The starting design was a 71-residue minibinder that laid two helices against a ketosteroid isomerase homolog from Microlunatus. All structures and outcomes described here were computed, and none was measured.

Target sequence: MEQQTTADEAALRDLGRRWAEAEVAKDLDTLDAMAHPELKLVGPLGFILDRNAWVHRYATGDLETTELTWDQVEIRTFGDVAIAIGRQHQQAAYRGTPNNGDFRISHVFVRDPQARFGWLIAHVQLSQMVAPPGGAPAGPPTGDRS

Starting binder: SEKIRRLEEQVDHLARLYEQFSRDFARAFRQLKSGSRDPREVIDEMEQLLRLMDQAYNGMHMTLDMIKRAL

Predicted complex (target, then binder):
């Protein structure tokens, strides 16, 4: 039981690394291989992409992701379902307009022994991660204090 | 057709958000010109609103692509 859970977490962390690399490489074949037939993505403003839209985000050249870091990842396993919550740091542009920054990202995975990675992504959820404007003051401006 | 109607509602939702952010941007710019608020704070707000408008615009484009594929 616990050995299988540890192996599952390692496999899912590897899948997530491959996902991040596929986004940067515009690797539609890899994205297709990890996409559950009913995959949905919910964007940070509430819009929903279906599976085909998610897999083919990079097909036209409109979307470019030059950097995608997936870290602060916590994985919870519930038998044949798993949920990852992490931070997505990105440098990306859509039709030339930058969309850089951080998002809280969740992935829901469903086990599929026939899948290339043993699991499929069934859901992606993004939320804005708001940084303090201009750097919130830590205290009074007193640069001469020790 | 039901799929297309849901996608059209999603475009409407994103378009309404874009309009709201645009009005908020114009209001913030008026506050910058009038000096009624701290200019650093207002500029930060205006930058965030532009980022949100870009996200709404991008979402509309992606949704339109989904509509085109459903036709």

The binder's first helix rested on the target's Leu45, Phe47 and Ile48. Its second ran from the target's Asn99 and Gln128, past Tyr94 and Arg95, to Leu49 and Ala53. Each variant was compared with its parent, the best design up to that point. Substitutions always refer to the binder.

## Variant 1: His61 and Met66

In the second helix, His61 was changed to Asn and Met66 to Gln. The histidine had packed against the target's Tyr94 and Arg95, and the methionine against Leu49, Asp50 and Ala53. The binder bearing both was predicted to engage the target far less tightly than the parent. No reliable pose emerged. Losing an aromatic ring or a nonpolar chain could each have weakened packing, but the effects could not be separated.

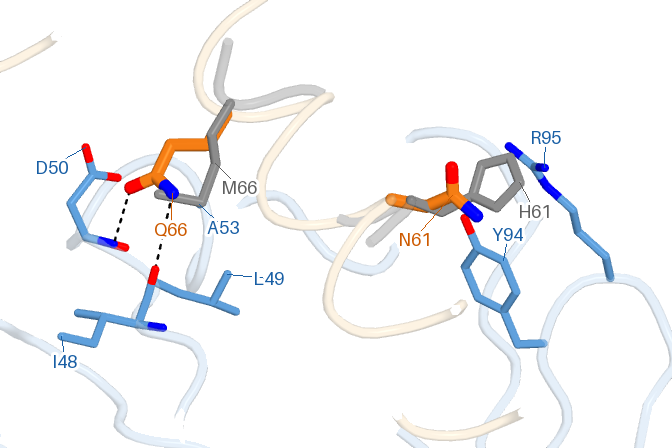
His61 to Asn and Met66 to Gln near the target's Leu49, Ala53, Tyr94 and Arg95, with old side chains gray, new ones orange and target residues blue. Dashes in these pictures mark polar contacts in a single prediction; the text counts only contacts that most of the models share.

## Variant 2: His61

His61 to Asp put a carboxylate in place of the ring that lay against the target's Tyr94 and Arg95. Relative to the parent, the variant was predicted to bind worse. The model could not place it with confidence, so a nearby arginine was evidently not enough to favor an acid in this parent.

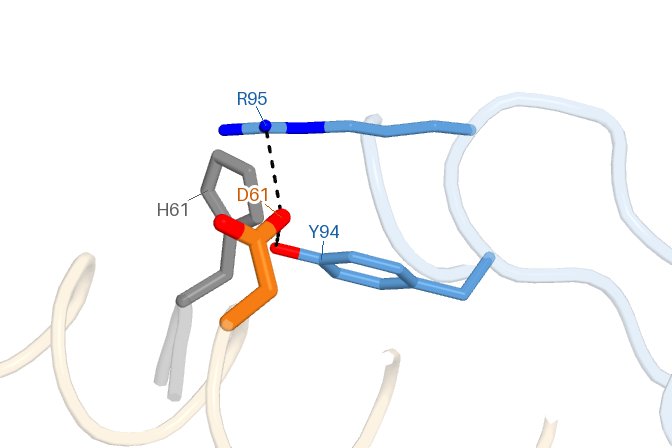
His61 to Asp beside the target's Tyr94 and Arg95.

## Variant 3: Gln10 and Ala56

Gln10 to Asn was combined with Ala56 to Ile. The glutamine, in the first helix, had packed on the target's Phe47 and Ile48 and hydrogen-bonded to the Ile48 backbone; the alanine, in the second, only grazed Leu45. In silico, affinity declined steeply from the parent's, and the pose became uncertain. A shorter amide, a bulky branched residue, or both may have spoiled the fit.

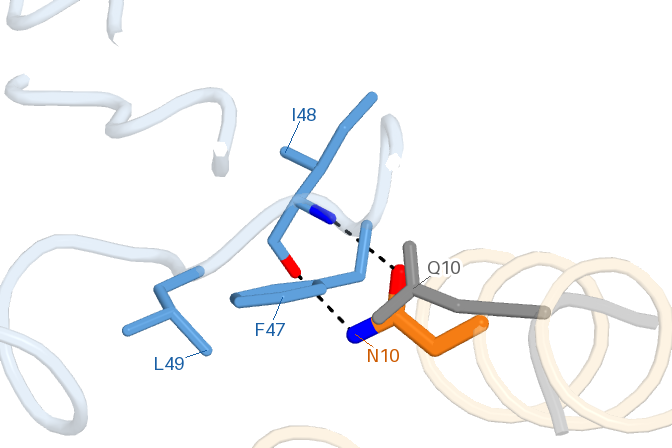
Gln10 to Asn beside the target's Phe47, Ile48 and Leu49.

## Variant 4: Met62

Met62, which packed against the target's Leu49 and Tyr94, was changed to Arg. As a result, predicted affinity fell sharply, and no dependable pose remained. The likely cost was forcing a charge onto a nonpolar patch, close to the target's own positively charged Arg57.

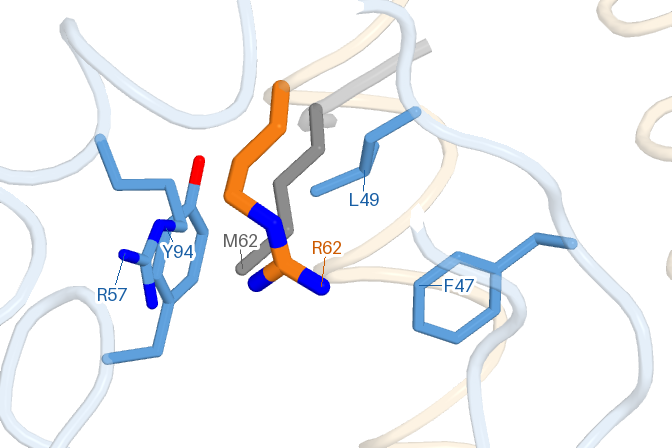
Met62 to Arg, laid onto the parent's pose, near the target's Phe47, Leu49, Arg57 and Tyr94.

## Variant 5: Arg51

Arg51 to Lys exchanged basic residues at a second-helix position that just brushed the target's Asn100. With the parent as the baseline, computed affinity stayed about level. The lysine hydrogen-bonded to the Asn100 backbone, but such a bond may gain little over one to water. The substitution was not kept.

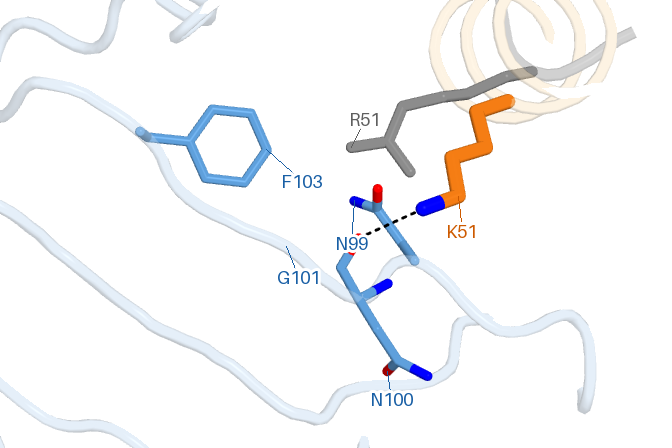
Arg51 to Lys near the target's Asn99, Asn100, Gly101 and Phe103.

## Variant 6: Gln10 and Arg51

Gln10 to Asn was paired with Arg51 to Lys, altering the contacts with the target's Phe47 and Ile48 and the light touch on Asn100. This binder was predicted to engage less tightly than the parent. Asn10 kept the backbone hydrogen bond and the Phe47 contact but no longer packed on Ile48. Lys51 again bonded to the Asn100 backbone, while the binder's Arg6 and His13 gained packing on Ile48 and Gly46, respectively. Since Lys51 alone had been neutral, the shorter reach of asparagine was the likelier cause.

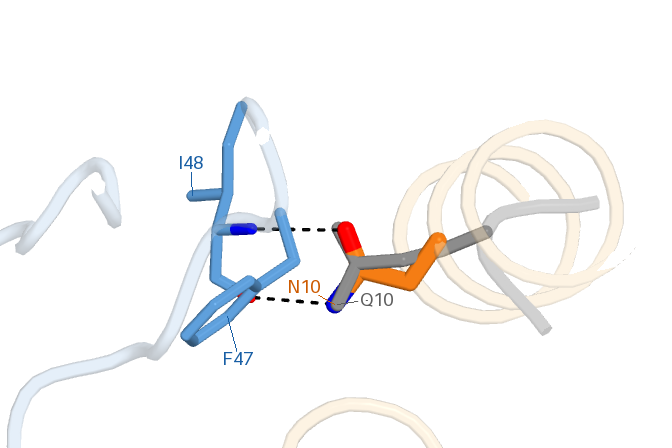
Gln10 to Asn beside the target's Phe47 and Ile48.

## Variant 7: Gln10

Gln10 to Val replaced the amide bonded to the target's Ile48 backbone with a small hydrocarbon. Relative to the parent, the variant was expected to bind much worse, and it lacked a trustworthy pose. Valine has no side-chain hydrogen bond to offer, which suggested that nonpolar contact alone could not satisfy this strand edge.

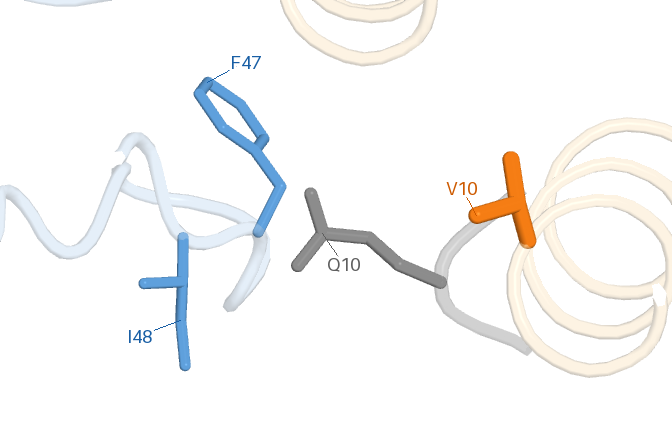
Gln10 to Val, laid onto the parent's pose, beside the target's Phe47 and Ile48.

## Variant 8: Leu52

Leu52, a second-helix residue in only marginal contact with the target's Leu45 and Gln128, was changed to Gln. In silico, affinity dropped far below the parent's, with no settled pose. Such slight contacts did not explain the loss; the leucine may have supported the binder's own helical packing.

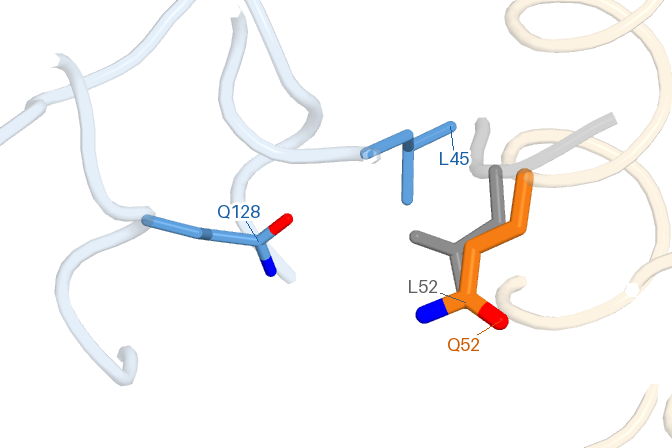
Leu52 to Gln near the target's Leu45 and Gln128.

## Variant 9: Gln55 and Asp65

Gln55 to Trp came with Asp65 to Glu, both in the second helix. The glutamine had packed on the target's Leu45 and hydrogen-bonded to Asn99 and Gln128, while the aspartate lay near the like charge of the target's Asp62. Together they greatly decreased predicted affinity and left the pose unresolved. Tryptophan may have crowded a polar site, and glutamate retained the negative charge, but neither was tested alone.

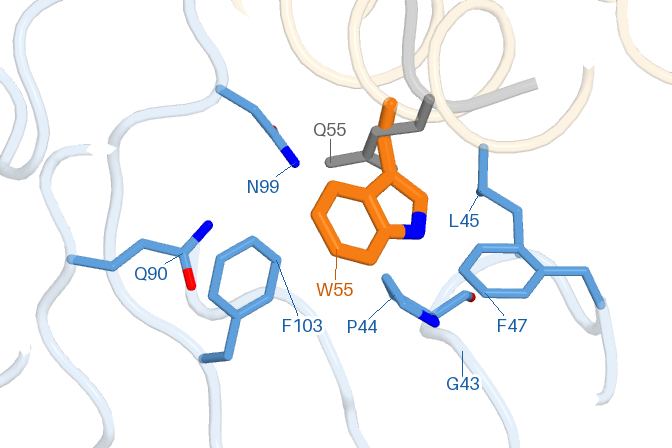
Gln55 to Trp near the target's Pro44, Leu45, Phe47, Asn99 and Phe103.

## Variant 10: Gln10 and Met66

Gln10 to Ser shortened the residue reaching the target's Phe47 and Ile48, and Met66 to Lys added charge against Leu49, Asp50 and Ala53. Against the parent baseline, the pair lowered computed affinity substantially. No convincing pose was found. Serine may have fallen short of the strand, and lysine may have suited the nonpolar neighbors poorly despite Asp50; their shares remained unknown.

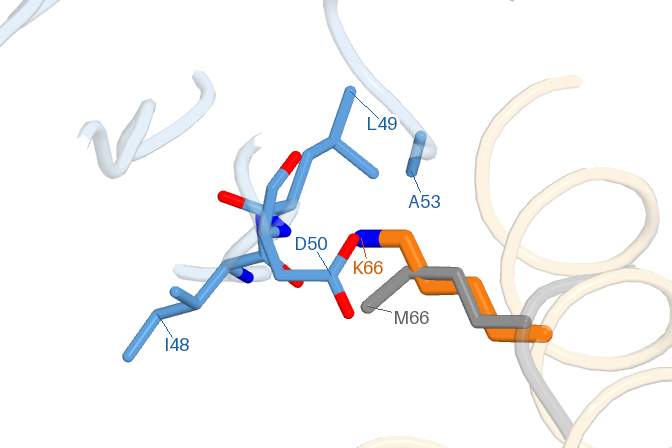
Met66 to Lys, laid onto the parent's pose, near the target's Ile48, Leu49, Asp50 and Ala53.

## Variant 11: Arg69

Arg69, near the end of the second helix and lightly touching the target's Asn52, was changed to His. The resulting binder was expected to engage less tightly than the parent, and its placement was uncertain. That peripheral contact offered no clear explanation.

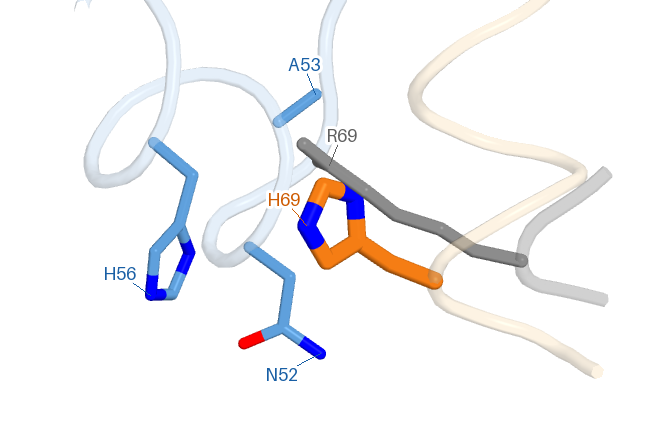
Arg69 to His, laid onto the parent's pose, near the target's Asn52, Ala53 and His56.

## Variant 12: Asp54

Asp54 to Thr removed a charge from a second-helix position that packed on the target's Thr97. Relative to the parent, this variant was predicted to bind better. Thr54 packed on both Tyr94 and Thr97, and the binder's Arg51 now packed on Asn99 and hydrogen-bonded to it and to the Asp102 backbone. The binder's His61 lost its packing on Arg95, Met62 left Tyr94, and Asp65 no longer lay close to the target's Asp62. A neutral, methyl-bearing residue plausibly nestled against the aromatic ring more easily than a carboxylate. This variant became the parent.

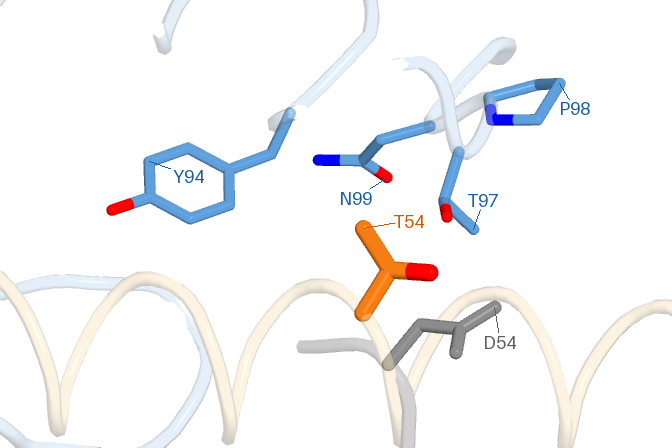
Asp54 to Thr beside the target's Tyr94, Thr97, Pro98 and Asn99.

## Variant 13: Gln55

Gln55 was changed to Met. In the new parent, it had packed on the target's Leu45, Asn99 and Phe103 and hydrogen-bonded to Asn99 and Gln128. In silico, affinity declined. Methionine packed on Pro44, Leu45, Phe103 and Gln128 but made neither hydrogen bond, and the binder's Arg51 lost its hold on Asn99 and Asp102. Nonpolar packing apparently could not replace this polar network, consistent with the earlier tryptophan variant.

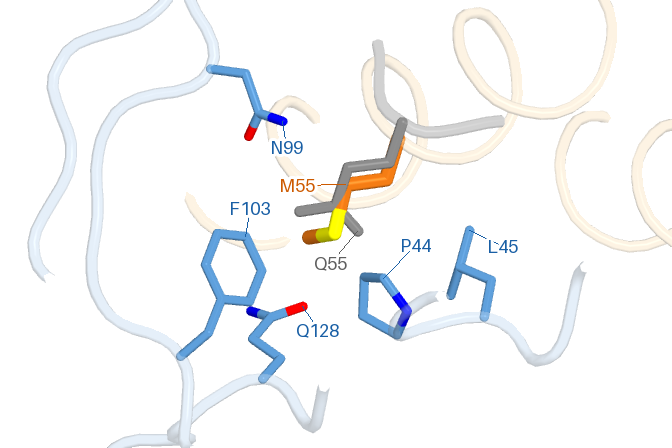
Gln55 to Met among the target's Pro44, Leu45, Asn99, Phe103 and Gln128.

## Variant 14: Tyr57

Tyr57 to Gln replaced a second-helix ring that packed on the target's Tyr94 and Arg95 and hydrogen-bonded to the latter. As a result, predicted affinity increased. Gln57 retained only the Tyr94 packing, so the contacts did not account for the gain, although a slimmer side chain may have left Arg95 more room. Gln57 was carried forward alongside Thr54.

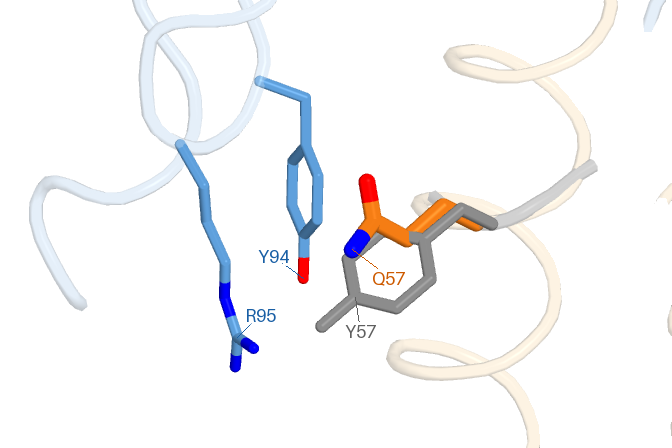
Tyr57 to Gln beside the target's Tyr94 and Arg95.

## Variant 15: Gln10

Gln10, still packed on the target's Phe47 and bonded to the Ile48 backbone, was changed to Trp. With the parent as the baseline, this lowered modelled affinity markedly and gave no credible pose. Taken with the smaller replacements, it suggested that the site needed glutamine's particular length and amide rather than more surface.

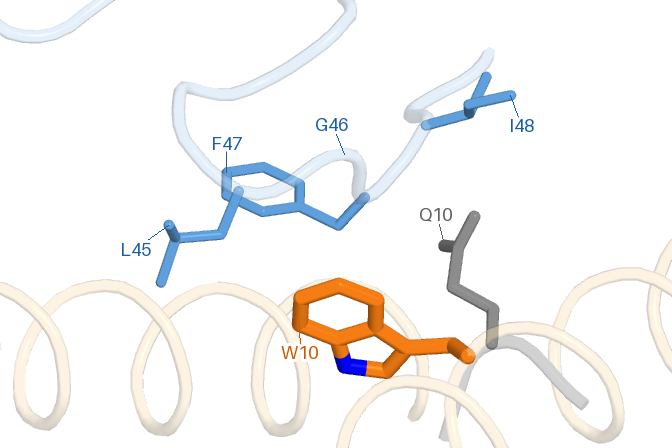
Gln10 to Trp near the target's Leu45, Gly46, Phe47 and Ile48.

## Variant 16: Gly59 and His61

Gly59 to Ala was combined with His61 to Asp in the second helix. The glycine had scarcely reached the target's Phe47; the histidine had packed on Tyr94 and Arg95 and now also hydrogen-bonded to Tyr94. The binder bearing both was predicted to engage more tightly than the parent, and both were kept.

Ala59 packed on Phe47, while Asp61 preserved the Tyr94 contacts and formed a salt bridge with Arg95. The binder's Gln55 lost a contact with Pro44. Alanine may have filled a gap and steadied the helix. Because Asp61 alone had lowered predicted affinity in the starting design, any benefit from it presumably depended on Thr54, Gln57 or Ala59. Neither substitution could be credited separately.

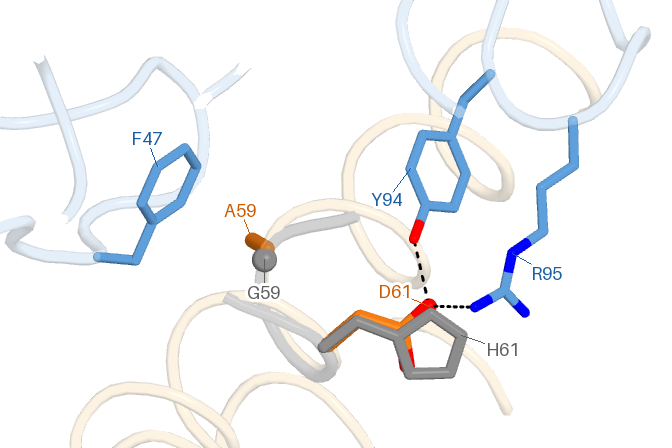
Gly59 to Ala and His61 to Asp beside the target's Phe47, Tyr94 and Arg95.

## The resulting design

The best design overall carried Asp54 to Thr, Tyr57 to Gln, Gly59 to Ala and His61 to Asp. It had a confidently modelled interface and was predicted to bind far better than the starting design.

Final binder: SEKIRRLEEQVDHLARLYEQFSRDFARAFRQLKSGSRDPREVIDEMEQLLRLMTQAQNAMDMTLDMIKRAL

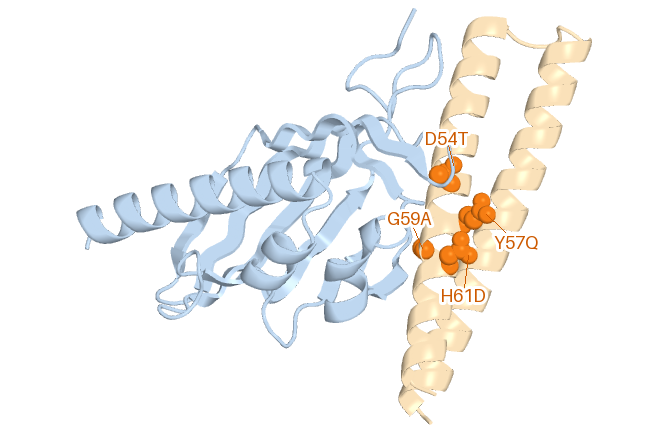
The final complex, with the target pale blue, the binder pale orange and side chains differing from the start as orange spheres.

## What the target favored

The predictions favored nonpolar packing framed by well-placed polar groups. The binder's Leu14, Leu17 and Phe21 covered the target's Leu45, with Leu14 and Ala59 on Phe47, while Met62 and Met66 lay on Leu49. Glutamine was preferred at binder position 10, bonding to the Ile48 backbone, and at 55, joining Arg51 in bonds to Asn99 and Gln128. Near the target's Tyr94, the model favored neutral Thr54 and Gln57, and it accepted Asp61 opposite Arg95 only in the company of the other retained substitutions.

The predictions argued against shorter or bulkier residues at binder position 10, loss of the amide at 55, and positive charge at 62. Polar replacements at 66 were also suspect, though tested only in pairs. Leu52 and Arg69 were best left in place, however slight their initial contacts with the target had seemed.